# Fitting a minibinder to a bacterial DUF551 protein

A surface that mixes exposed hydrophobic side chains, acidic groups and open backbone sets a binder conflicting demands. The hydrophobic parts need covering, yet any charge or hydrogen-bonding group buried along with them needs a partner to replace the water it loses. The strands and loops of this site, on a bacterial DUF551 domain-containing protein, posed that problem for a helical minibinder of 94 residues.

Target sequence: MTDWQSMETAPRDGTAIQAEIPGHGSDNIIAWMSGFADINGDDCSCWVFVEDQEPPSCWTDGVCWERNEDGERSVQPTRWKPLN

Starting binder: SNMREVIEQAKQSPLYQNLMQDPELAIALRVQFHVLYRVVAVVEKENADGSDKERAEKVIDIVEKVFEKLVKKFPQFKDELLDLKDFIIERLRQ

In silico complex, binder last:
């Protein structure tokens, strides 16, 4: 299926996807990265840019942090489709 | 700060640069080193009245956890990751 899907169905196994991010277009290539440490050393998983693209400014270093340095939540991807 | 400079030295080391050649590990290292910079900033701010040793040991606690998770995810790079960890920890304790 080449239609856009909700993020609920997005793979979270590290497979790269094309994603729509509000205010940042729909050509974003991201993947779910899991098993890394947050600032407390606790397990964290996030969407991460995996291509050399300019990320949204709230995605510090291309990572969809739950909260950025200013305490603001990163804008979330809203839909996705497989890469062709 | 001295601790921030240690993280910078690690990023410029051959250990780090060689590991960055693997695409998936490079992404993970980018993410985890960003966390280490944030940990340094938080520890320095929240423990400004503490000793240098106390601040370094708090950062080291997180460095240990970061590299534990990196080794778990990338066991094929275990020796290189542990060398990079040791590089950081030895310098944080100086």
């Amino acid at each position: 299926m080449t239609d856009w899907q909700s993020m609920e169905t997005a793979p979270r196994d590290g497979t790269a996807i094309q994603a729509e991010i509000p205010g940042h277009g729909s050509d974003n290539i991201i993947a779910w990265m899991s098993g890394f440490a947050d600032i407390n050393g606790d397990d964290c998983s996030c969407w991460v840019f995996v291509e050399d693209q300019e990320p949204p400014s709230c995605w510090t270093d291309g990572v969809c942090w739950e909260r950025n340095e200013d305490g603001e939540r990163s804008v979330q991807p809203t839909r996705w489709k497989p890469l062709n | 700060s001295n601790m921030r400079e240690v993280i910078e030295q690690a990023k410029q080391s051959p250990l780090y640069q060689n590991l960055m050649q693997d695409p998936e590990l490079a992404i993970a290292l980018r993410v985890q080193f960003h966390v280490l910079y944030r940990v340094v900033a938080v520890v320095e701010k929240e423990n400004a009245d503490g000793s240098d040793k106390e601040r370094a040991e708090k950062v080291i606690d997180i460095v240990e956890k970061v590299f534990e998770k990196l080794v778990k995810k990338f066991p094929q790079f275990k020796d290189e990751l542990l060398d990079l960890k040791d590089f950081i920890i030895e310098r944080l304790r100086q």

All structures and outcomes here were computed rather than measured, with binding predicted from a model's assessment of the interface.

At the start, binder helix 3 made most of the contacts. I27 lay against target V48 and V50, V31 against target F36, V63 and W65, and Q32 hydrogen-bonded to the backbone of target A37. H34 reached target D61, while V35, R38 and V39 gathered around target I39. From helix 4, I62, K65 and K69 met target N40, G41 and D43, respectively.

A script chose the swaps, and each candidate was compared with the parent, the best design up to that point. Residues belong to the binder unless marked as the target's.

## 1. V31A/R38M/K65G

Predicted affinity decreased with V31A/R38M/K65G. The smaller A31 still touched target F36 and W65 but no longer reached V63. M38 kept the arginine's contact with target I39, whereas G65 lost target G41. V35 and I62 also lost their contacts with target I39 and N40. Thinner coverage was a plausible cause, though no single swap could be blamed.

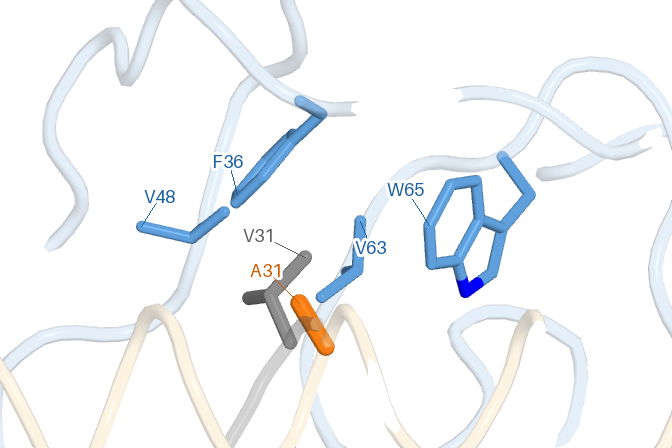
V31A beside target F36, V48, V63 and W65, with the old side chain in gray, the new one in orange and target residues in blue. Here and below, any dashes link polar atoms that lie close in one sampled model; the description keeps to bonds found in a majority of the models.

## 2. Y37E/N47Y/A48P

Y37E/N47Y/A48P was predicted to boost binding. Neither position 37 in helix 3 nor loop positions 47 and 48 had lasting contact with the target, before or after. Elsewhere, V31 picked up target M33. Proline may have stiffened the loop, but the contacts explained little of the gain. This candidate became the parent.

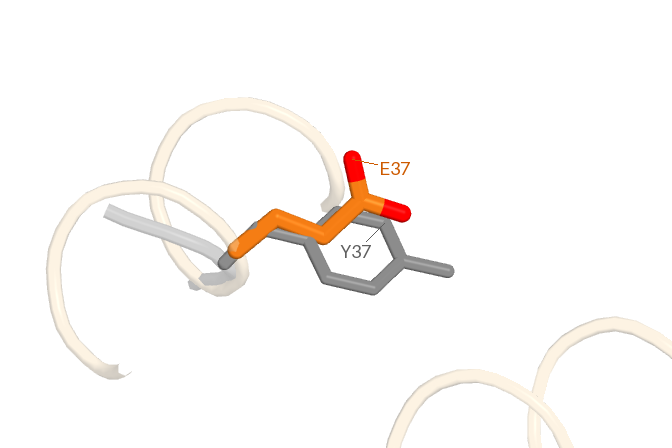
Y37E, with no target residue near enough to be drawn.

## 3. H34R

With H34R alone, predicted affinity increased. Histidine had touched target T60 and D61; arginine stayed against D61 and hydrogen-bonded to its backbone. One helical turn away, R38 gained a salt bridge to target D61 and contact with T60. I27 reached target M33, although V31 and V35 shed some contacts. A long, positive side chain probably suited this acidic loop, and part of the benefit may have come through R38. The swap was carried forward.

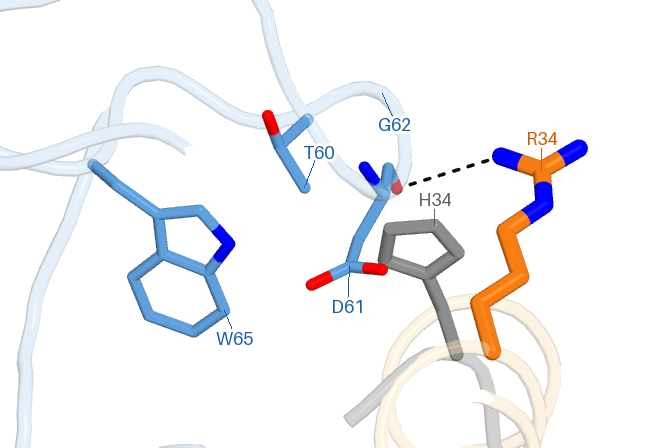
H34R near target T60, D61, G62 and W65.

## 4. A28Y/Q32V/V66W

A28Y/Q32V/V66W sharply lowered predicted affinity, and the model could not place the binder reliably. A28 had only grazed target M33 and F36, as V66 had target A37, so there may have been too little room for aromatic rings. Valine at 32 also could not supply glutamine's hydrogen bond to the backbone of target A37. The parent stayed.

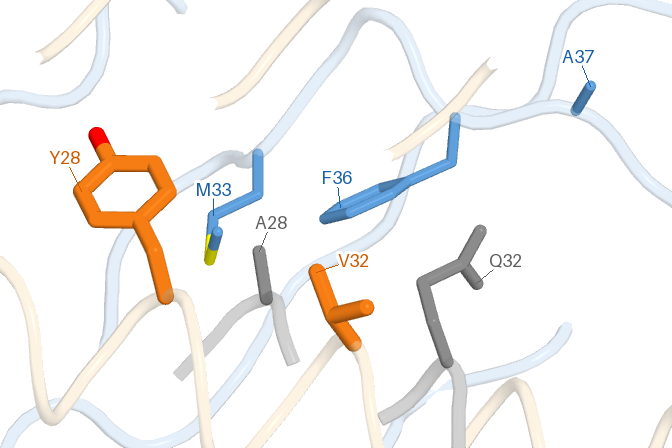
A28Y and Q32V with target M33, F36 and A37.

## 5. V35A/R38H/K73A

Predicted binding fell steeply for V35A/R38H/K73A, leaving no dependable bound structure. In the parent, V35 rested on target W65, R38 paired with target D61, and K73 hydrogen-bonded to the backbone of target S34. Every replacement was shorter, and histidine is usually uncharged, so hydrophobic and polar contacts were probably lost together.

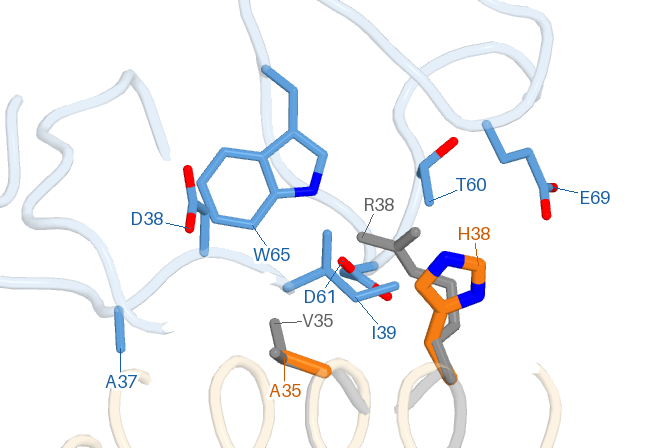
R38H and V35A, overlaid on the parent's pose, near target I39, T60, D61 and W65.

## 6. V31I/R38I/I62F

V31I/R38I/I62F was predicted to diminish binding greatly. I31 added target W65 to its neighbours, and F62 traded target N40 for D38, I39 and G41. I38 kept only target I39, giving up T60 and the D61 salt bridge. R34 formed salt bridges with target D61 and E69 but lost its backbone hydrogen bond, while K65 and K69 let go of target G41. The added hydrophobic contact apparently did not make up for these losses.

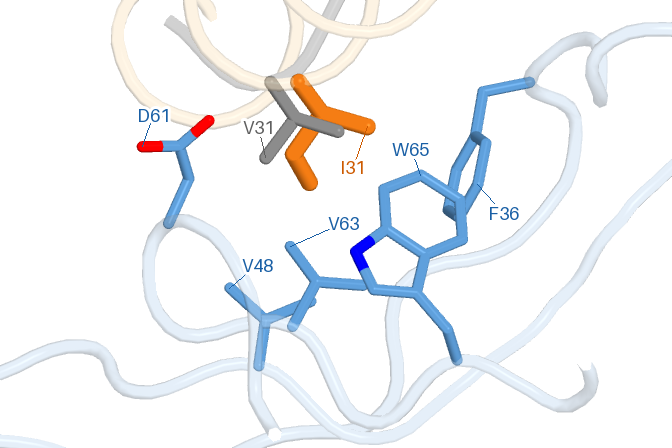
V31I among target F36, V48, V63 and W65.

## 7. R34H/E44L/K45E

R34H/E44L/K45E decreased predicted affinity. Positions 44 and 45 remained off the interface. The restored H34 hydrogen-bonded to target D61 and touched T60, W65 and E69, and R30 gained hydrogen bonds to the target backbone. However, R38 lost its salt bridge and its contacts with target I39 and T60. Together with candidate 3, this suggested that arginine at 34 helped position R38, although the other swaps may have contributed.

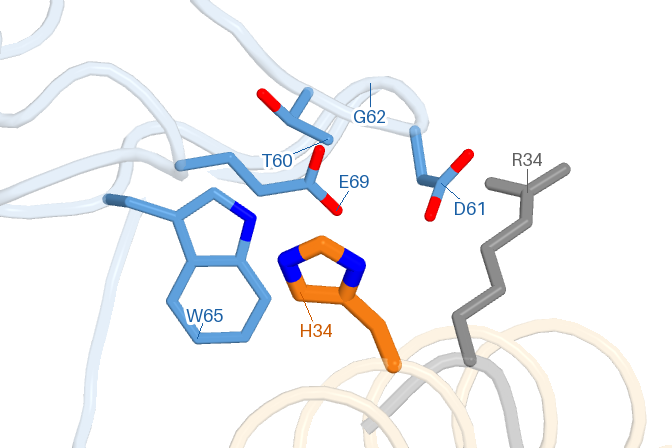
R34H beside target T60, D61, W65 and E69.

## 8. E24R/R34F/R38H

A large drop in predicted affinity followed E24R/R34F/R38H. Position 24 only brushed target M33 with either side chain. F34 lay against target T60 and W65, and H38 hydrogen-bonded to target E69, but neither engaged D61 as the arginines had. K69 also lost its bond to the backbone of target G41. Leaving the aspartate without its positive partners was a likely cost.

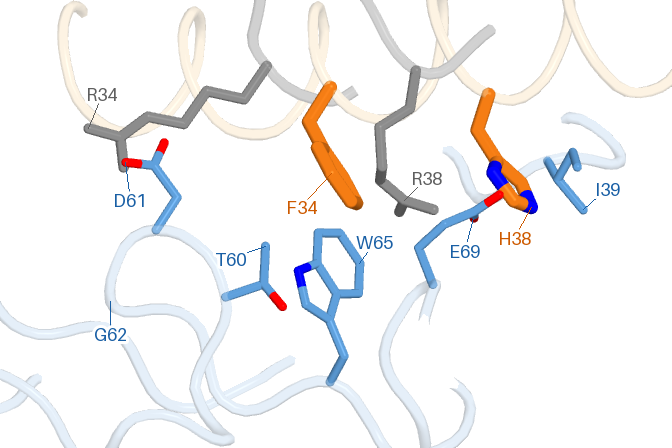
R38H and R34F near target I39, T60, D61, W65 and E69.

## 9. V35P/R38K/I62Y

For V35P/R38K/I62Y, the model predicted much weaker binding. Y62 moved from target N40 to hydrogen-bond with the backbone of A37 and D38, while K65 and K69 lost target G41. P35 touched target I39 and W65, but proline tends to distort a helix. K38 retained the charge yet met only target I39, hinting that charge alone could not reproduce arginine's pairing with target D61.

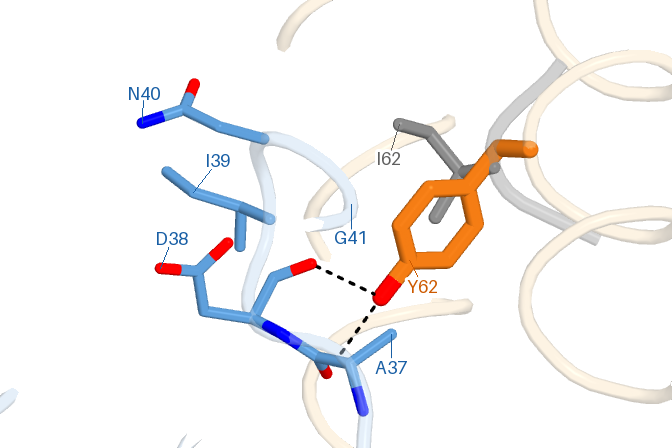
I62Y alongside target A37, D38, I39, N40 and G41.

## 10. V39A/G50L/E57Q

Predicted affinity rose with V39A/G50L/E57Q. A39 still touched target I39, while loop position 50 and helix 4 position 57 stayed clear of the target. V31 took over target M33 and V48 from I27, V35 gained target D38, and I62 left target N40. The smaller alanine may have let helix 3 settle differently, and E57Q removed a negative charge from the partner of an acidic protein. Neither effect was isolated. All three swaps passed into the new parent.

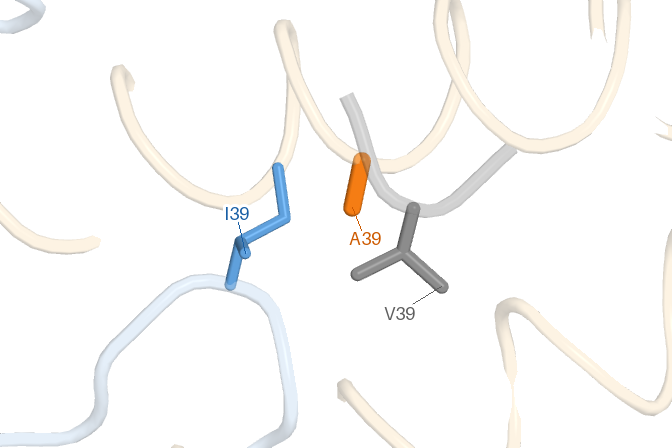
V39A next to target I39.

## 11. R30K/K65P/K69Y

R30K/K65P/K69Y was predicted to weaken binding severely, and no trustworthy pose emerged. R30 had hydrogen-bonded to the backbone of target F49 and V50, an arrangement that lysine might not match. K69 had lain along target F36, A37 and D43 while bonding to the backbone of G41. Tyrosine removed its flexible, charged tip, and P65 may have bent helix 4 where it met target G41.

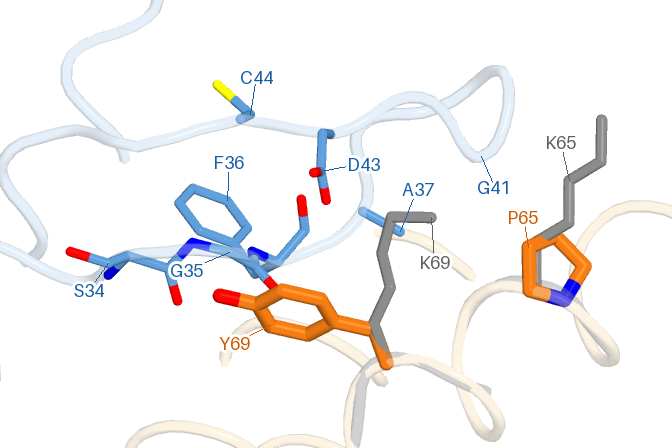
K69Y and K65P, superimposed on the parent's pose, near target F36, A37, G41 and D43.

## 12. K65Y

On its own, K65Y caused a large decrease in predicted affinity. Lysine had simply touched target G41; tyrosine kept that contact, hydrogen-bonded to its backbone and reached A37. Meanwhile K69 lost target F36, and target M33 and V48 passed from V31 back to I27. The local gains did not explain the result. The ring may have shifted the binder, or the positive charge may have mattered near target D42 and D43.

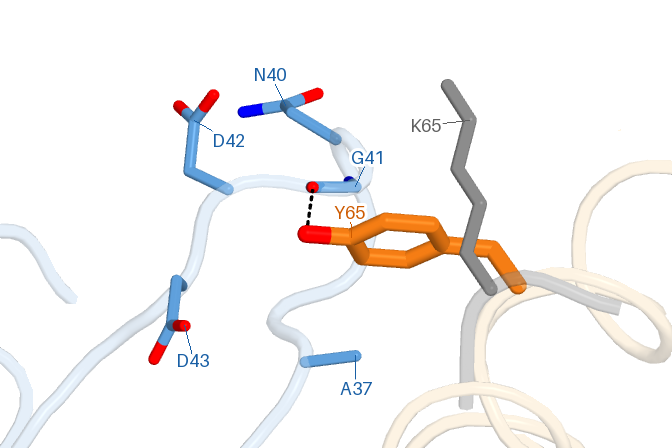
K65Y beside target A37, N40, G41, D42 and D43.

## 13. I27A/R30L/R38P

Predicted affinity dropped heavily with I27A/R30L/R38P, and the binder's placement became uncertain. Alanine offered less surface to target V50 than I27 had, and leucine could not make R30's hydrogen bonds to the target backbone. P38 both removed the salt bridge to target D61 and put a proline into helix 3. Any of these could have contributed.

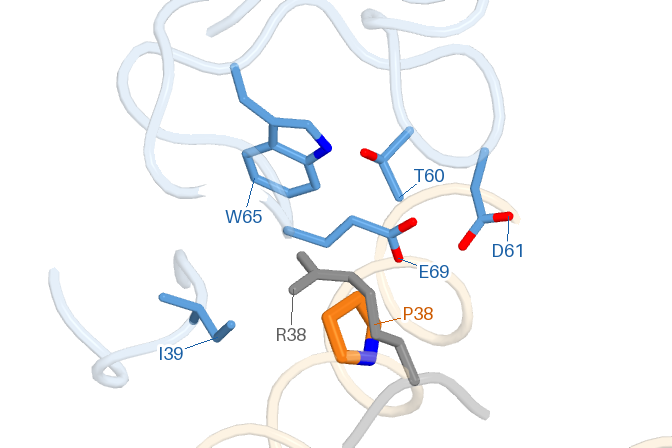
R38P with target I39, T60, D61, W65 and E69.

## 14. V35A/R38P/A39L

The candidate carrying V35A/R38P/A39L had far lower predicted affinity and no reliable docking arrangement. In the parent, V35 nestled among target D38, I39, D61 and W65, with R38 and A39 also touching target I39. The swaps remade this whole cluster, and a larger leucine was unlikely to compensate for a smaller side chain at 35, a missing charge and a strained helix.

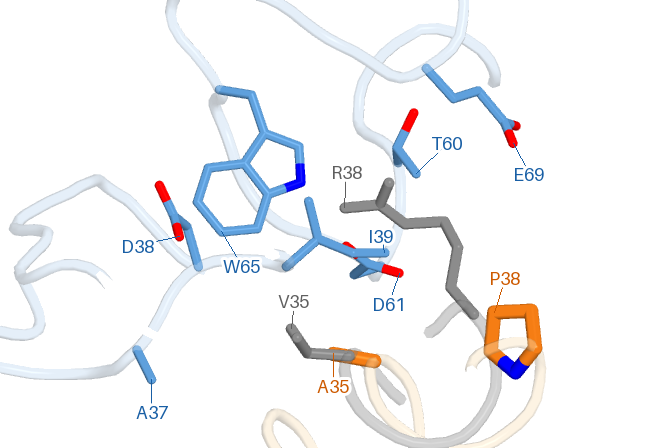
V35A and R38P, placed on the parent's pose, around target D38, I39, D61 and W65.

## 15. R34K/K65H/K69M

R34K/K65H/K69M was predicted to diminish binding substantially. K34 still touched target D61, and H65 added a hydrogen bond to the backbone of target G41. M69 lay against target G35, F36 and D43 but lost A37 and the lysine's bond to G41. V31 also lost target M33 and V48. Removing positive charge from helix 4 beside the target's aspartates was one plausible cause, though R34K could not be cleared.

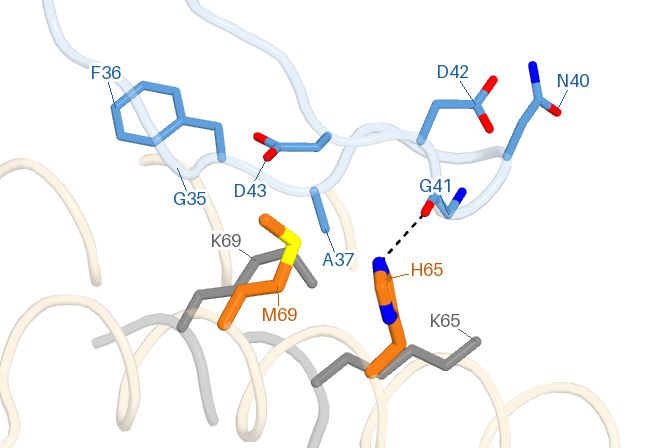
K69M and K65H near target G35, F36, G41 and D43.

## 16. R38S

The single swap R38S strongly reduced predicted affinity. Arginine had spanned target I39, T60 and D61, whereas serine scarcely reached I39 and made no salt bridge. K69 lost its hydrogen bond to target G41, and new contacts from R30, V31 and R34 did not offset the damage. This isolated position 38, which seemed to need both arginine's length and its charged head.

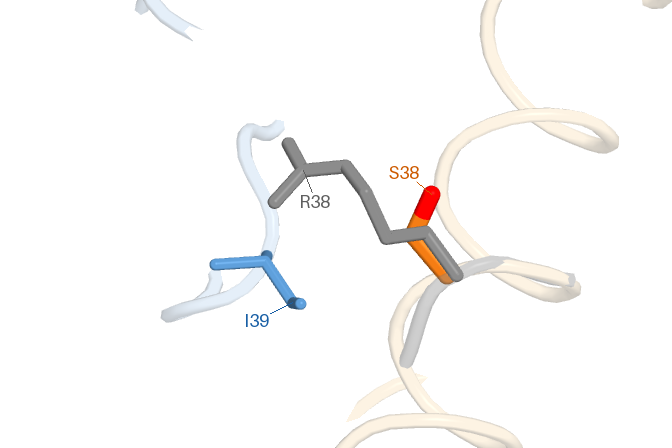
R38S beside target I39, with the parent overlaid on the new pose.

## 17. Q32Y/R38V/K73Y

With Q32Y/R38V/K73Y, predicted binding was far weaker, and the model settled on no convincing complex. Q32 and K73 had hydrogen-bonded to the backbone of target A37 and S34, and rigid aromatic rings probably could not adopt the same geometry. V38 had neither the reach nor the charge to pair with target D61.

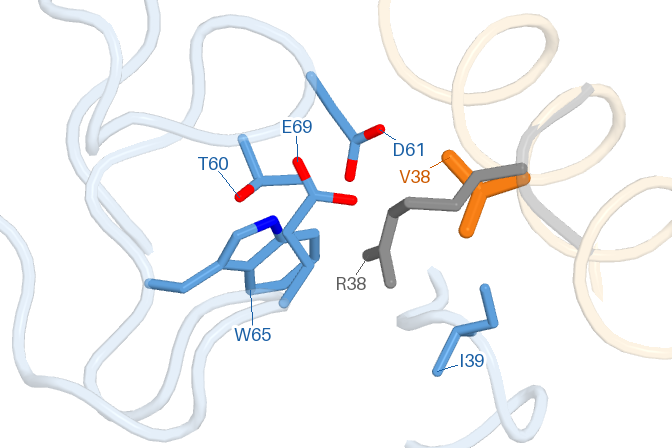
R38V, laid onto the parent's pose, near target I39, T60, D61, W65 and E69.

## 18. R30S/R34E/R38K

R30S/R34E/R38K brought a steep decline in predicted affinity. S30 no longer reached the backbone of target F49 and V50. E34 put a negative charge close to target D61, and K38 formed no salt bridge, only skimming target I39. The acidic loop thus lost a partner and probably met repulsion as well.

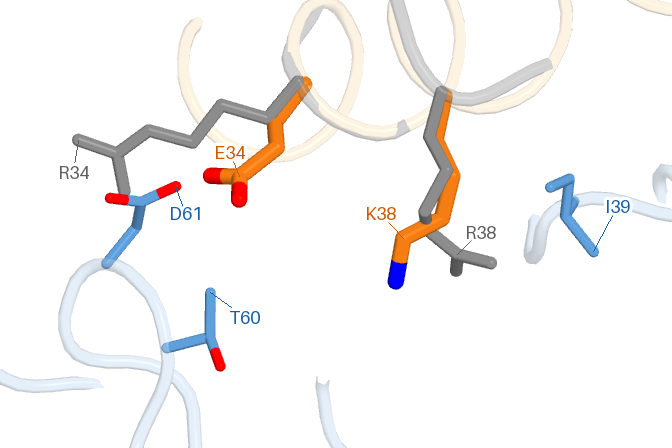
R38K and R34E near target I39, T60 and D61, with the parent superimposed on the new pose.

## 19. R34E

Predicted affinity decreased greatly with R34E alone. Where arginine had rested against target D61, glutamate touched target W65 and sat close to both D61 and E69. The binder's E37 also came near target D61, and R38 lost contact with target I39 and T60. Repulsion among the clustered carboxylates was the likeliest explanation. The parent was retained.

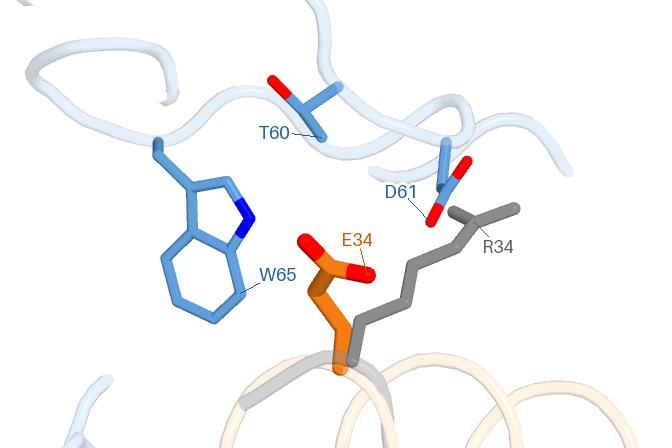
R34E near target T60, D61 and W65, with the parent laid onto the new pose.

## The resulting design

Candidate 10 was the best overall, carrying H34R/Y37E/V39A/N47Y/A48P/G50L/E57Q. Its predicted affinity was far higher than that of the starting binder, and its interface was modelled with confidence.

Final binder: SNMREVIEQAKQSPLYQNLMQDPELAIALRVQFRVLERAVAVVEKEYPDLSDKERAQKVIDIVEKVFEKLVKKFPQFKDELLDLKDFIIERLRQ

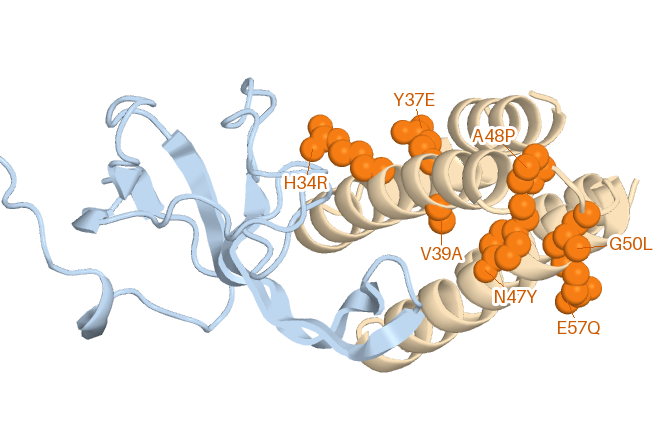
The final complex, with the target in pale blue, the binder in pale orange and side chains changed from the start as orange spheres.

## What this target wants

The predictions favored arginines at binder positions 34 and 38, facing target D61. Single swaps supported both: arginine outperformed histidine and glutamate at 34, and serine at 38. No candidate that replaced R38 improved, even with lysine.

Compact hydrophobic side chains carried the rest of helix 3's nonpolar contact: I27 on target V50, V31 on target M33, F36 and V48, and V35 and A39 around target I39. The favored design also met exposed target backbone with long polar side chains, pairing R30 with target F49 and V50, Q32 with target A37, K69 with target G41 and K73 with target S34. These positions were changed only in combination, so their individual importance remained uncertain. At 65, lysine was directly favored over tyrosine.

The predictions argued against an acid at 34, a short side chain at 38 and, less directly, prolines in the contacting helices or aromatic rings crowded against target F36 through G41. Extra contacts alone were a poor guide, since several candidates gained them while disturbing the polar pairings, and their predicted binding fell.